The target is an FMN-binding negative transcriptional regulator from a Chitinophagaceae bacterium.

Target sequence: MAFEKNPEVLAIFNGPNCYVSAQWYDPQNVASTWNYMTVHGRGCIRFLDEQALLQFLDKLTNHFEGRKDSPASMSAMDPQYVHQMAKAIVAFELELVEVEHVFKLSQNKPAAVRENIIAHLEKGDASAQAVAKAMRQIL

Starting binder sequence: QRRRALRELLRLFFPDDDDPPLLPRASDDRLRVVLRMVMDDDDDDDDVFLMGKVSENGDDLILQPPSSDDFRVTIKPIQ

Co-folded model of the target and the binder:
């Protein structure tokens, strides 16, 4: 892959997007729009070896089990099974040094308007619900 | 503030440590990826598990959460 020769990358993060009806905020003065979230990051990629991957998986499993020596921990598993599982997973590190974003989440609207938009989006499809969740968490 | 935007986006699809990880089923043949994102050097909470493929032109890595199409990371080489 080209990443093995040149570690410099552009990472494009796209979140959910959805339609926002003017009826929900100002039908006489503005057009309907789209809410969306994007992030562009510039940086470098580095692939991690099996040992680093196993450390990540072990840390993650222990955290959710609430202890190091859980019967479901990586250390309690058959080593051959662990090795086969690790071979099916690629781990890499993305170091981002330059980040830009465009979030359009009705953030310039009064709180009452934003709440009305959110309430409508919560009744929509999965993408609309994800945008509504973002609006509640960020605003 | 730029770092906060990315963290907020990630929290939508990868809640903090209170949720169990979504491990892919054995029948899922997509590439399994652990992505560590480093922006301020000290936060392991930026590690996420994704499913991936290489783009049709062979140059880009396209990553998505195992159970959602509403979040995507496209990693493109800079030439």

All structures and binding outcomes described here are computed predictions rather than measurements.

The first trial applies M39L, D41K and F71Q to three loop residues of the starting binder, which serves as the working design. M39 rests on target L96 and F71 on target F13, while D41 has no stable partner. Predicted binding is much weaker. L39 keeps its contact and K41 finds none, but Q71 moves to target G15 and P16, and binder A5 loses target H101 and F103. Removing an aromatic ring from a hydrophobic contact may contribute, although the mutations cannot be separated.

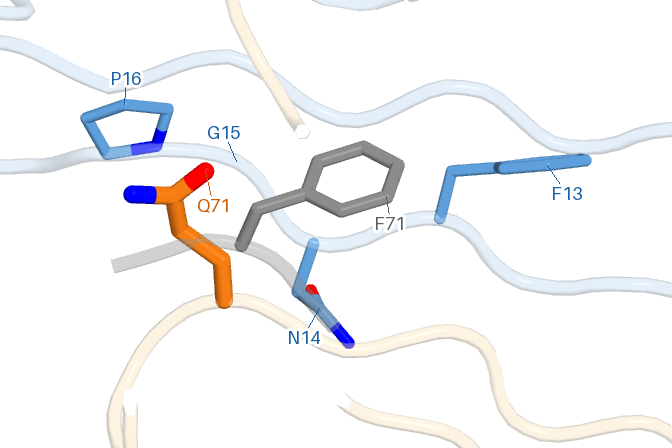
F71Q beside target F13, N14, G15 and P16, with the old side chain in gray, the new one in orange and target residues in blue. Here and below, any dashes link polar atoms that lie close in one sampled model; some don't hold up in repeat predictions, and the text doesn't count them.

Trial 2 combines F71Q with R2S and L61I. In the working design, binder R2 touches target V99, L61 lies against target F3 and F92, and F71 meets target F13. The modelled interface deteriorates. S2 gains hydrogen bonds to target H101 and the V99 backbone, but I61 exchanges target F92 for F47, and Q71 again leaves target F13. The new polar contacts apparently do not make up for the altered hydrophobic packing.

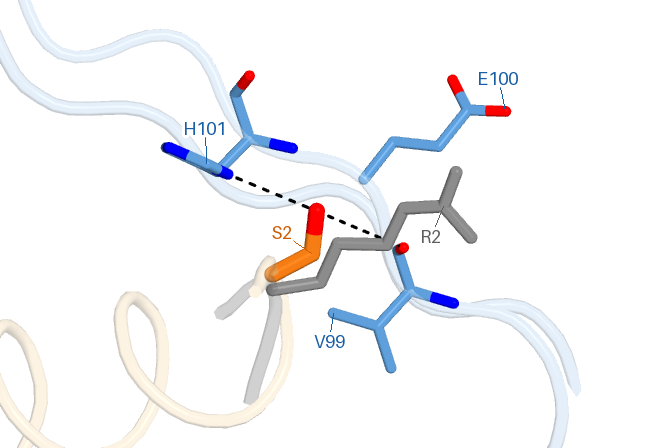
R2S with target V99, E100 and H101.

In trial 3 the binder receives E8L, L31G and L61E. E8 touches target I138, L31 has no persistent contact, and L61 sits against target F3 and F92. The combination is predicted to impair binding severely, and the binder cannot be placed reliably on the target. A carboxylate between aromatic rings would be costly to bury, and glycine could loosen the first strand, but neither explanation is tested alone.

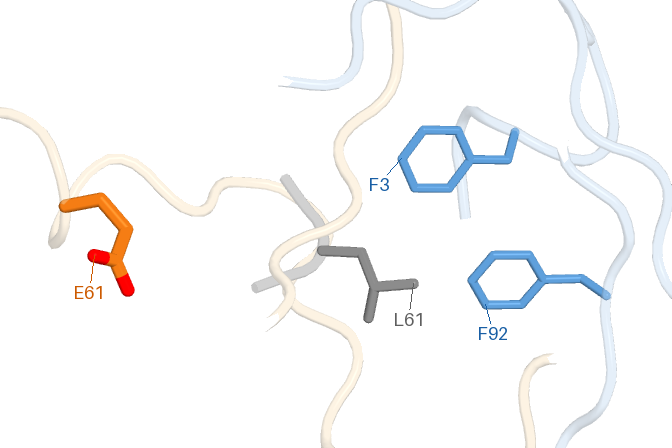
L61E near target F3 and F92, with the variant overlaid on the working design's pose.

Trial 4 alters the binder's first strand with L31M, V33T and R36Q. L31 lacks a regular partner, V33 contacts target F92, and R36 lies on target E93 while pairing its backbone with target F92 and L94. Predicted affinity is far lower, with no dependable bound arrangement. Threonine may fit poorly by bringing a hydroxyl to a nonpolar site, and glutamine removes a positive charge beside a target glutamate.

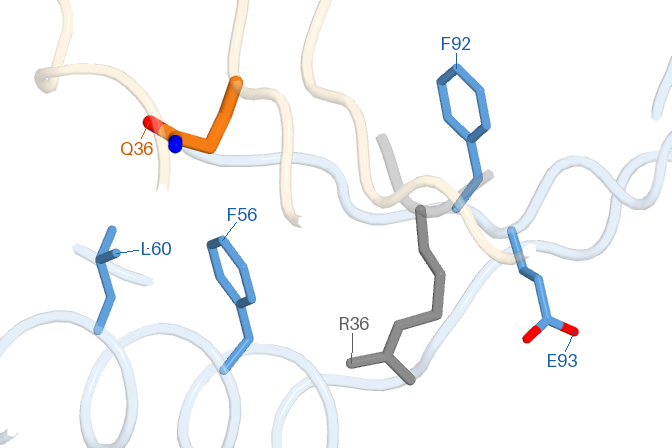
R36Q superimposed on the earlier pose, with target F56, L60, F92 and E93.

Trial 5 tests D40F alone, at a binder loop position that makes no sustained contact with the target. The modelled interface deteriorates sharply, leaving the binder's placement uncertain. No lost contact of D40 explains this; the aspartate may help shape the loop that follows the first strand.

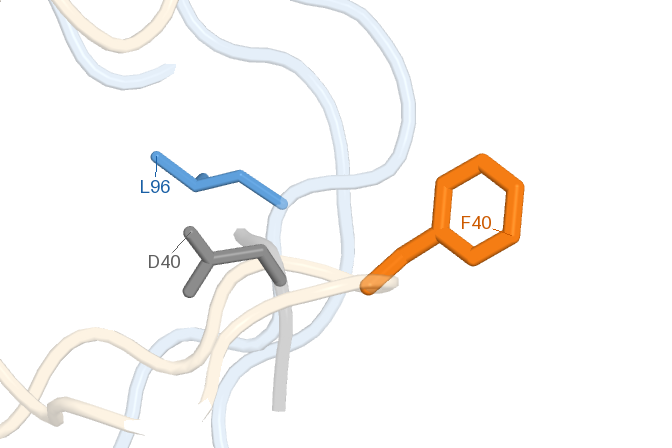
D40F and target L96.

Trial 6 brings together L9D, L12V and L63D. On the binder's helix, L9 touches target F13 and M37, and L12 touches target K133, A134 and Q137; on its third strand, L63 meets target F92. Predicted binding is much weaker, and no convincing complex emerges. The aspartates would put charge into hydrophobic sites, while valine is shorter than leucine and less suited to a helix, so any of the three could be responsible.

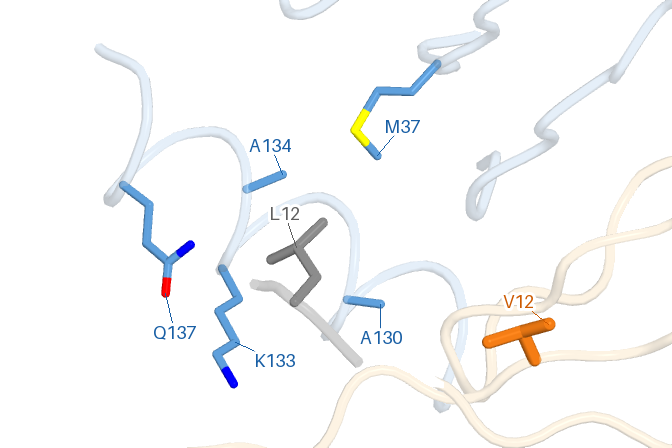
L12V mapped onto the earlier pose, with target M37, A130, K133, A134 and Q137.

The single mutation in trial 7 is L35W, which enlarges a first-strand residue lying on target F92. It is predicted to impair binding greatly. W35 reaches target F13 and L94 as well as F92, but binder R32 loses target I89, and binder V34 loses target L53 and A91. The indole probably crowds the site and displaces the neighbouring strand, so a side chain can touch more of the target and still fit less well.

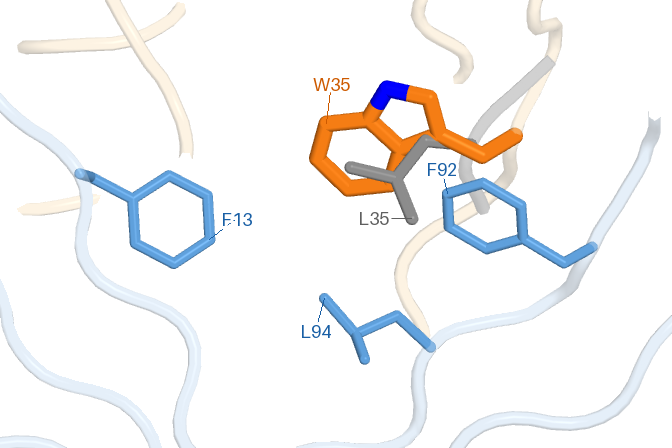
L35W among target F13, F92 and L94.

Trial 8 introduces T74I in the binder's fourth strand, where T74 hydrogen-bonds through its backbone to target I12. Predicted affinity is essentially unchanged, and the working design stands. I74 preserves the pairing, as might be expected when one β-branched residue replaces another at a position that binds through its main chain.

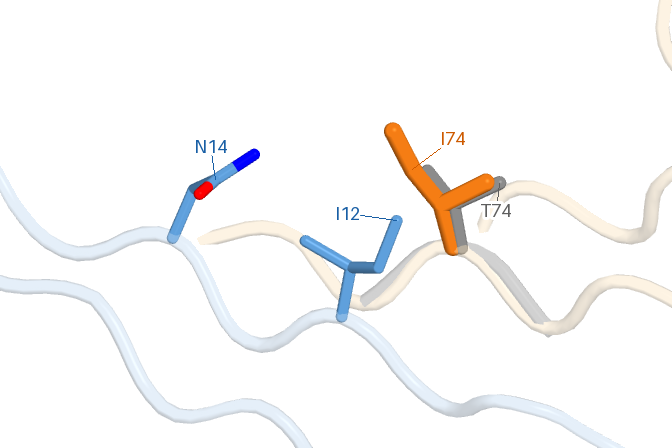
T74I alongside target I12 and N14.

Trial 9 makes V38P at the end of the binder's first strand. V38 touches target E93 and E95 and pairs its backbone with target L94 and L96. The modelled interface fares about the same, and the mutation is not adopted. P38 retains only the contact with target E93, while binder R3 gains a hydrogen bond to the target L96 backbone. Proline has no amide hydrogen to donate, so this end of the pairing seems dispensable, or else compensated.

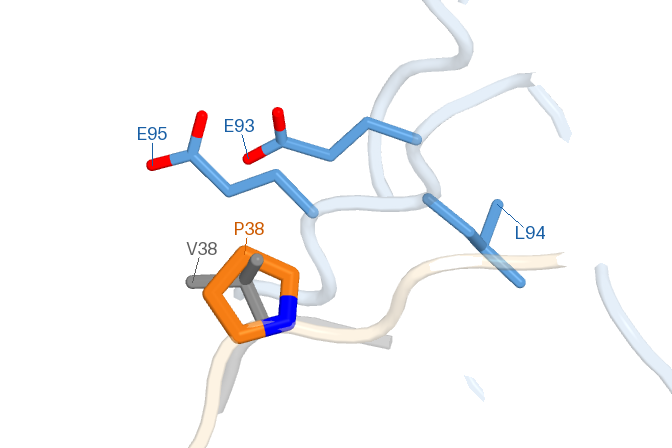
V38P with target E93, L94 and E95.

Trial 10 combines D70H, V73Y and P77F. Binder D70 touches target P16 and hydrogen-bonds to target S127, V73 rests on target F13, and P77 on target F3. Predicted affinity falls steeply, and the binding mode is unresolved. Each mutation enlarges a side chain already in contact, and together they may keep the fourth strand from approaching its partner.

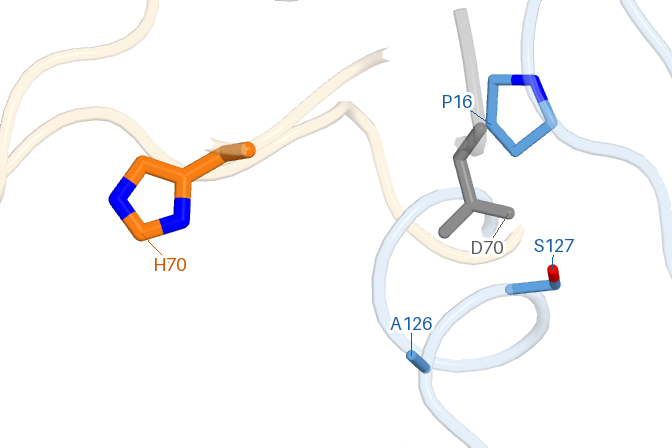
D70H near target P16, A126 and S127, with the variant placed in the earlier pose.

In trial 11 the mutations are R3F, E8Q and V33I. Binder R3 has no consistent partner, E8 touches target I138, and V33 touches target F92. The modelled interface improves, and this variant becomes the working design. The new binder F3 settles against target L96 and V99, a nonpolar patch previously touched by binder M39 and R2, while Q8 and I33 keep their predecessors' partners. Better coverage of that patch and a fuller fit against target F92 are both plausible, but this trial cannot apportion the gain.

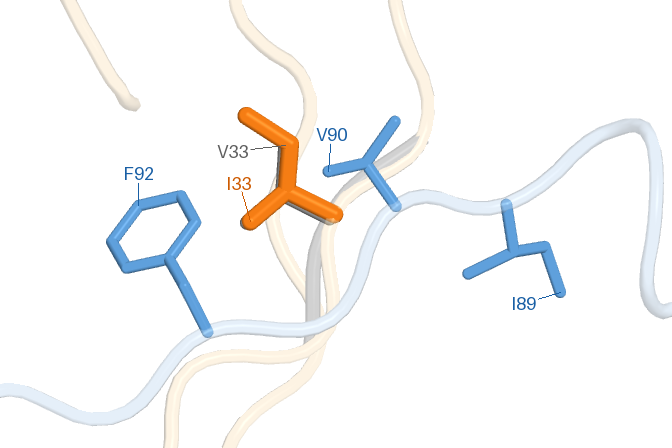
V33I beside target I89, V90 and F92.

Trial 12 applies F13M to the updated design, in which binder F13 lies against target P16. Predicted binding is about as strong as before, so phenylalanine stays. M13 maintains the contact, suggesting that a flexible hydrophobic side chain can serve here as well as a ring.

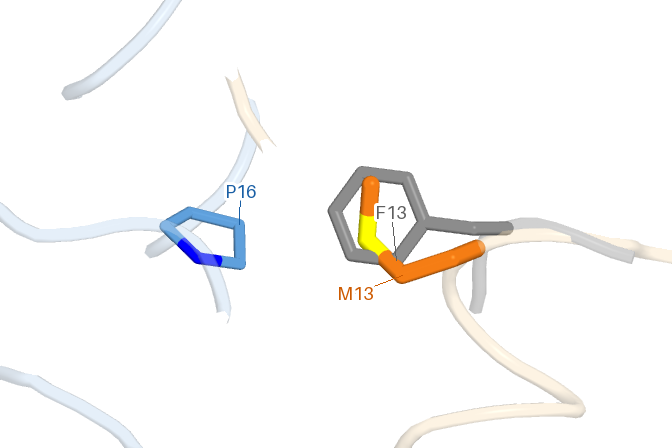
F13M against target P16.

Trial 13 makes L9F, V34K and R36W. Binder L9 touches target F13 and M37, V34 fits among target L53, F56 and A91, and R36 touches target L48 and E93. The latter two also pair with the target's backbone. These mutations are predicted to impair binding heavily. The binder shifts: F9 spreads over more of the target, K34 meets target F56 and E93, and W36 moves to target F56, L60, I89 and A91. Neither K34 nor W36 keeps its backbone hydrogen bonds, possibly because lysine suits the valine's hydrophobic pocket poorly and the strand slips out of register.

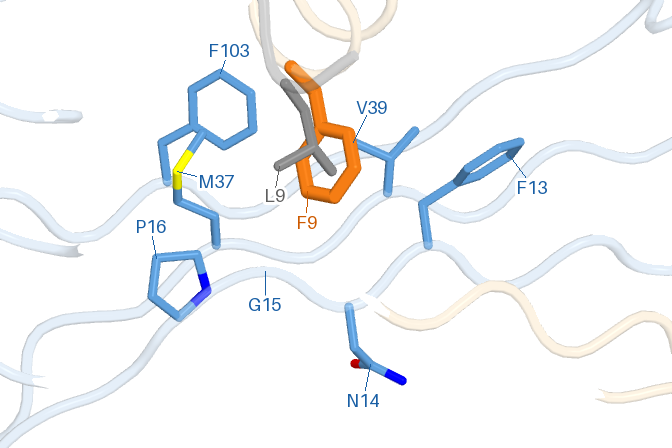
L9F with target F13, N14, G15, P16, M37, V39 and F103.

Trial 14 is the reversion I33V, at a binder position that contacts target F92. Predicted affinity is lower. V33 still reaches target F92, but binder R32 loses target I89, and binder V34 loses target A91 and its backbone bond to target V90. Isoleucine's extra carbon therefore appears to help seat the strand, which supports a role for V33I in the gain of trial 11.

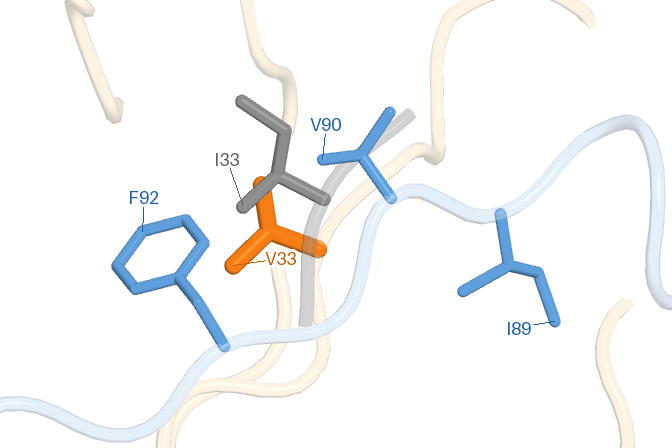
I33V next to target I89, V90 and F92.

Trial 15 tests L6Y in the binder's helix, where L6 fits against target F13 and V39. The modelled interface deteriorates markedly. Y6 contacts target V99 instead, and binder F3, A5 and L9 lose target L96, F103 and M37, respectively. Tyrosine probably cannot occupy the leucine's space and so disturbs the seating of the helix.

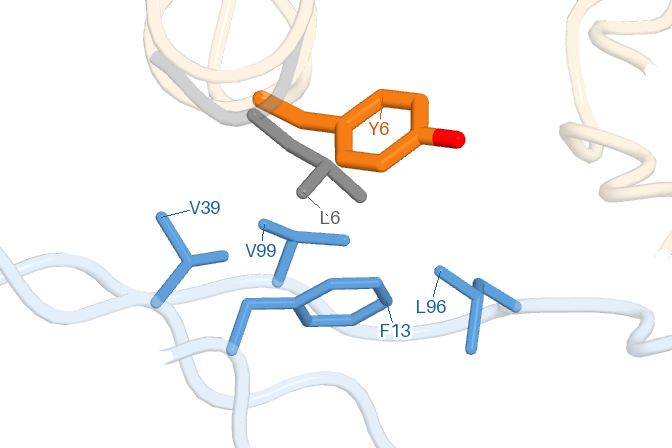
L6Y with target F13, V39, L96 and V99.

Trial 16 joins L6A to D70E and R72E. Binder L6 contacts target F13 and V39; D70 touches target P16, S127 and A130 and hydrogen-bonds to S127; R72 pairs its backbone with target N14. Predicted binding is far weaker. A6 only grazes target V39, and E70 keeps target S127 but loses its other partners, while the backbone bond at position 72 survives. Taken with L6Y, this suggests that position 6 needs a side chain of about leucine's size, although the glutamates may share the responsibility.

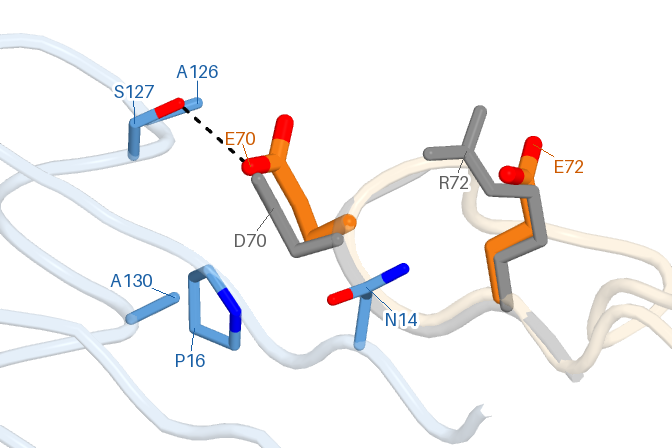
D70E and R72E with target N14, P16, A126, S127 and A130.

Trial 17 combines A5S, F13M and L61Y. Binder A5 sits against target H101 and F103, binder F13 against target P16, and L61 against target F3 and F92. Predicted affinity is much lower. The binder adopts a different position, in which S5 has no lasting contact, M13 moves to a patch including target F13, M37 and V39, and Y61 loses target F92. Since F13M alone is tolerated, the added hydroxyl at position 5 or the bulk at position 61 is the likelier cause.

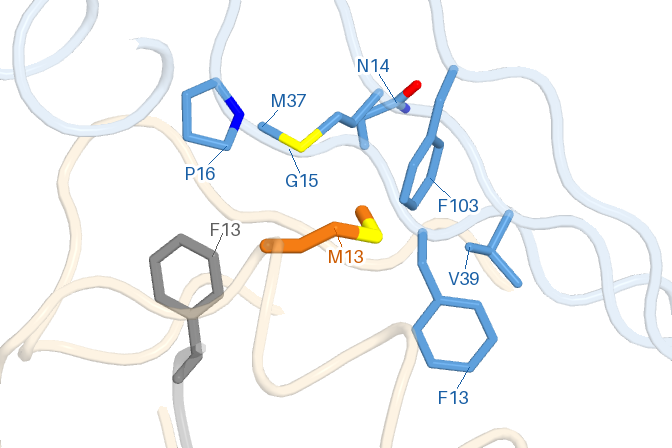
F13M with target F13, N14, G15, P16, M37, V39 and F103, with the earlier binder overlaid on the new pose.

Trial 18 introduces F71Y, R72L and I78F. In the working design, binder F71 only brushes target F13 and N14, and R72 pairs with the target N14 backbone. I78 touches target E8, V9 and R42, and its backbone hydrogen-bonds to target N6 and E8. The modelled interface deteriorates substantially. L72 preserves its pairing, but Y71 makes only glancing contact with target N14, F78 loses the bond to target N6, and binder D70 detaches from target P16 and S127. Both ends of the fourth strand may be loosened, though no single mutation can be held responsible.

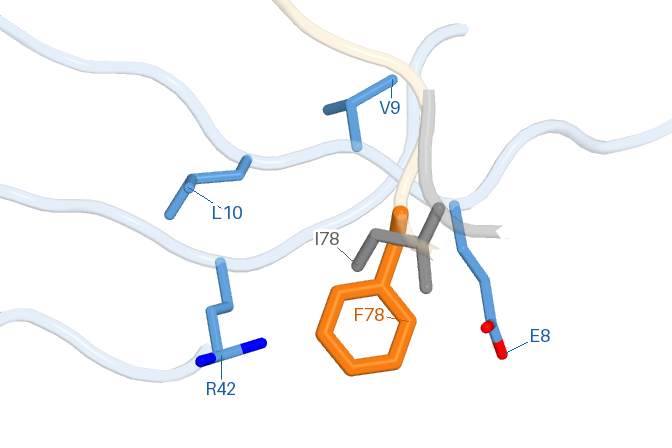
I78F with target E8, V9, L10 and R42.

Trial 19 makes D46L in the binder's second strand, where D46 has no stable contact with the target. The mutation is predicted to improve binding and enters the working design. L46 does not engage the target either, and although binder F71 gains contact with target F13, the contacts offer no clear explanation. Leucine may stabilise the strand or ease repulsion within a long run of aspartates.

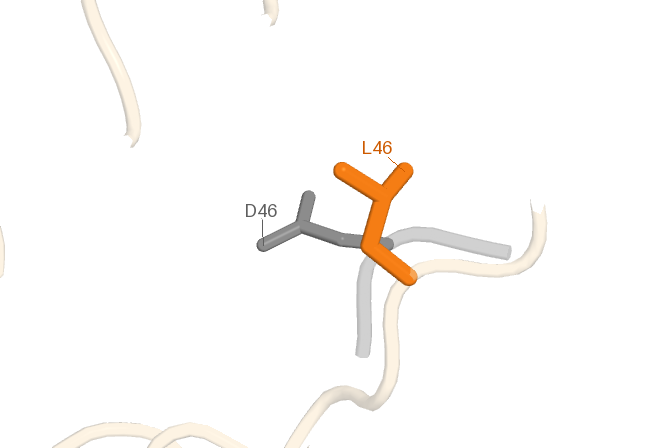
D46L, with no target residue close enough to be drawn.

The best design overall is that of trial 19, which carries R3F, E8Q, V33I and D46L and has stronger predicted binding than the starting binder.

Final binder sequence: QRFRALRQLLRLFFPDDDDPPLLPRASDDRLRIVLRMVMDDDDDDLDVFLMGKVSENGDDLILQPPSSDDFRVTIKPIQ

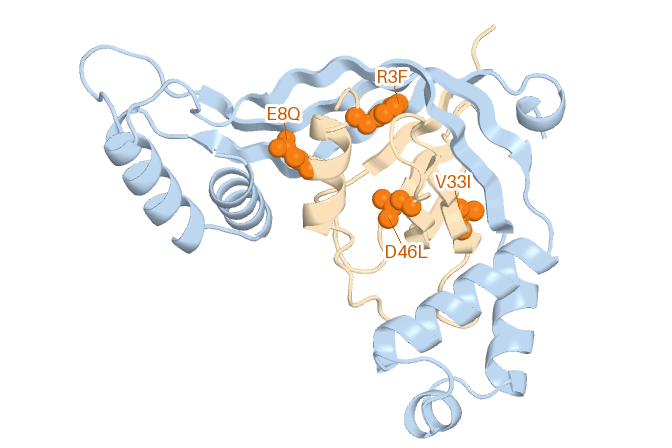
The final complex, with the target in pale blue, the binder in pale orange and the side chains that differ from the start as orange spheres.

Taken together, the predictions favor a binder that pairs with two target strands: binder residues 32 to 36 run along target V90 to L94, and residues 72 to 78 along target N14 to E8. Hydrophobic side chains of moderate size cover the surface around target F3, F13 and F92. Isoleucine is preferred to valine at binder position 33, and leucine to tryptophan at 35. The best design also retains V34 in the pocket of target L53, F56 and A91, along with L61, L63, V73 and I75, although none of these is varied alone.

On the binder's helix, the favored arrangement has a small A5 against target H101 and F103, and leucines at 6, 9 and 12, with a neighbouring phenylalanine at 3 covering target L96 and V99. Binder position 13 accepts phenylalanine or methionine, 74 threonine or isoleucine, and 38 even proline. The predictions also favor keeping binder D70 beside target S127, and they distinguish between aspartates that make no contact, preferring to retain D40 but replace D46 with leucine. The main changes to avoid are oversized aromatics in closely packed sites, charges on the hydrophobic face, and substitutions that pull the core of either strand away from its partner.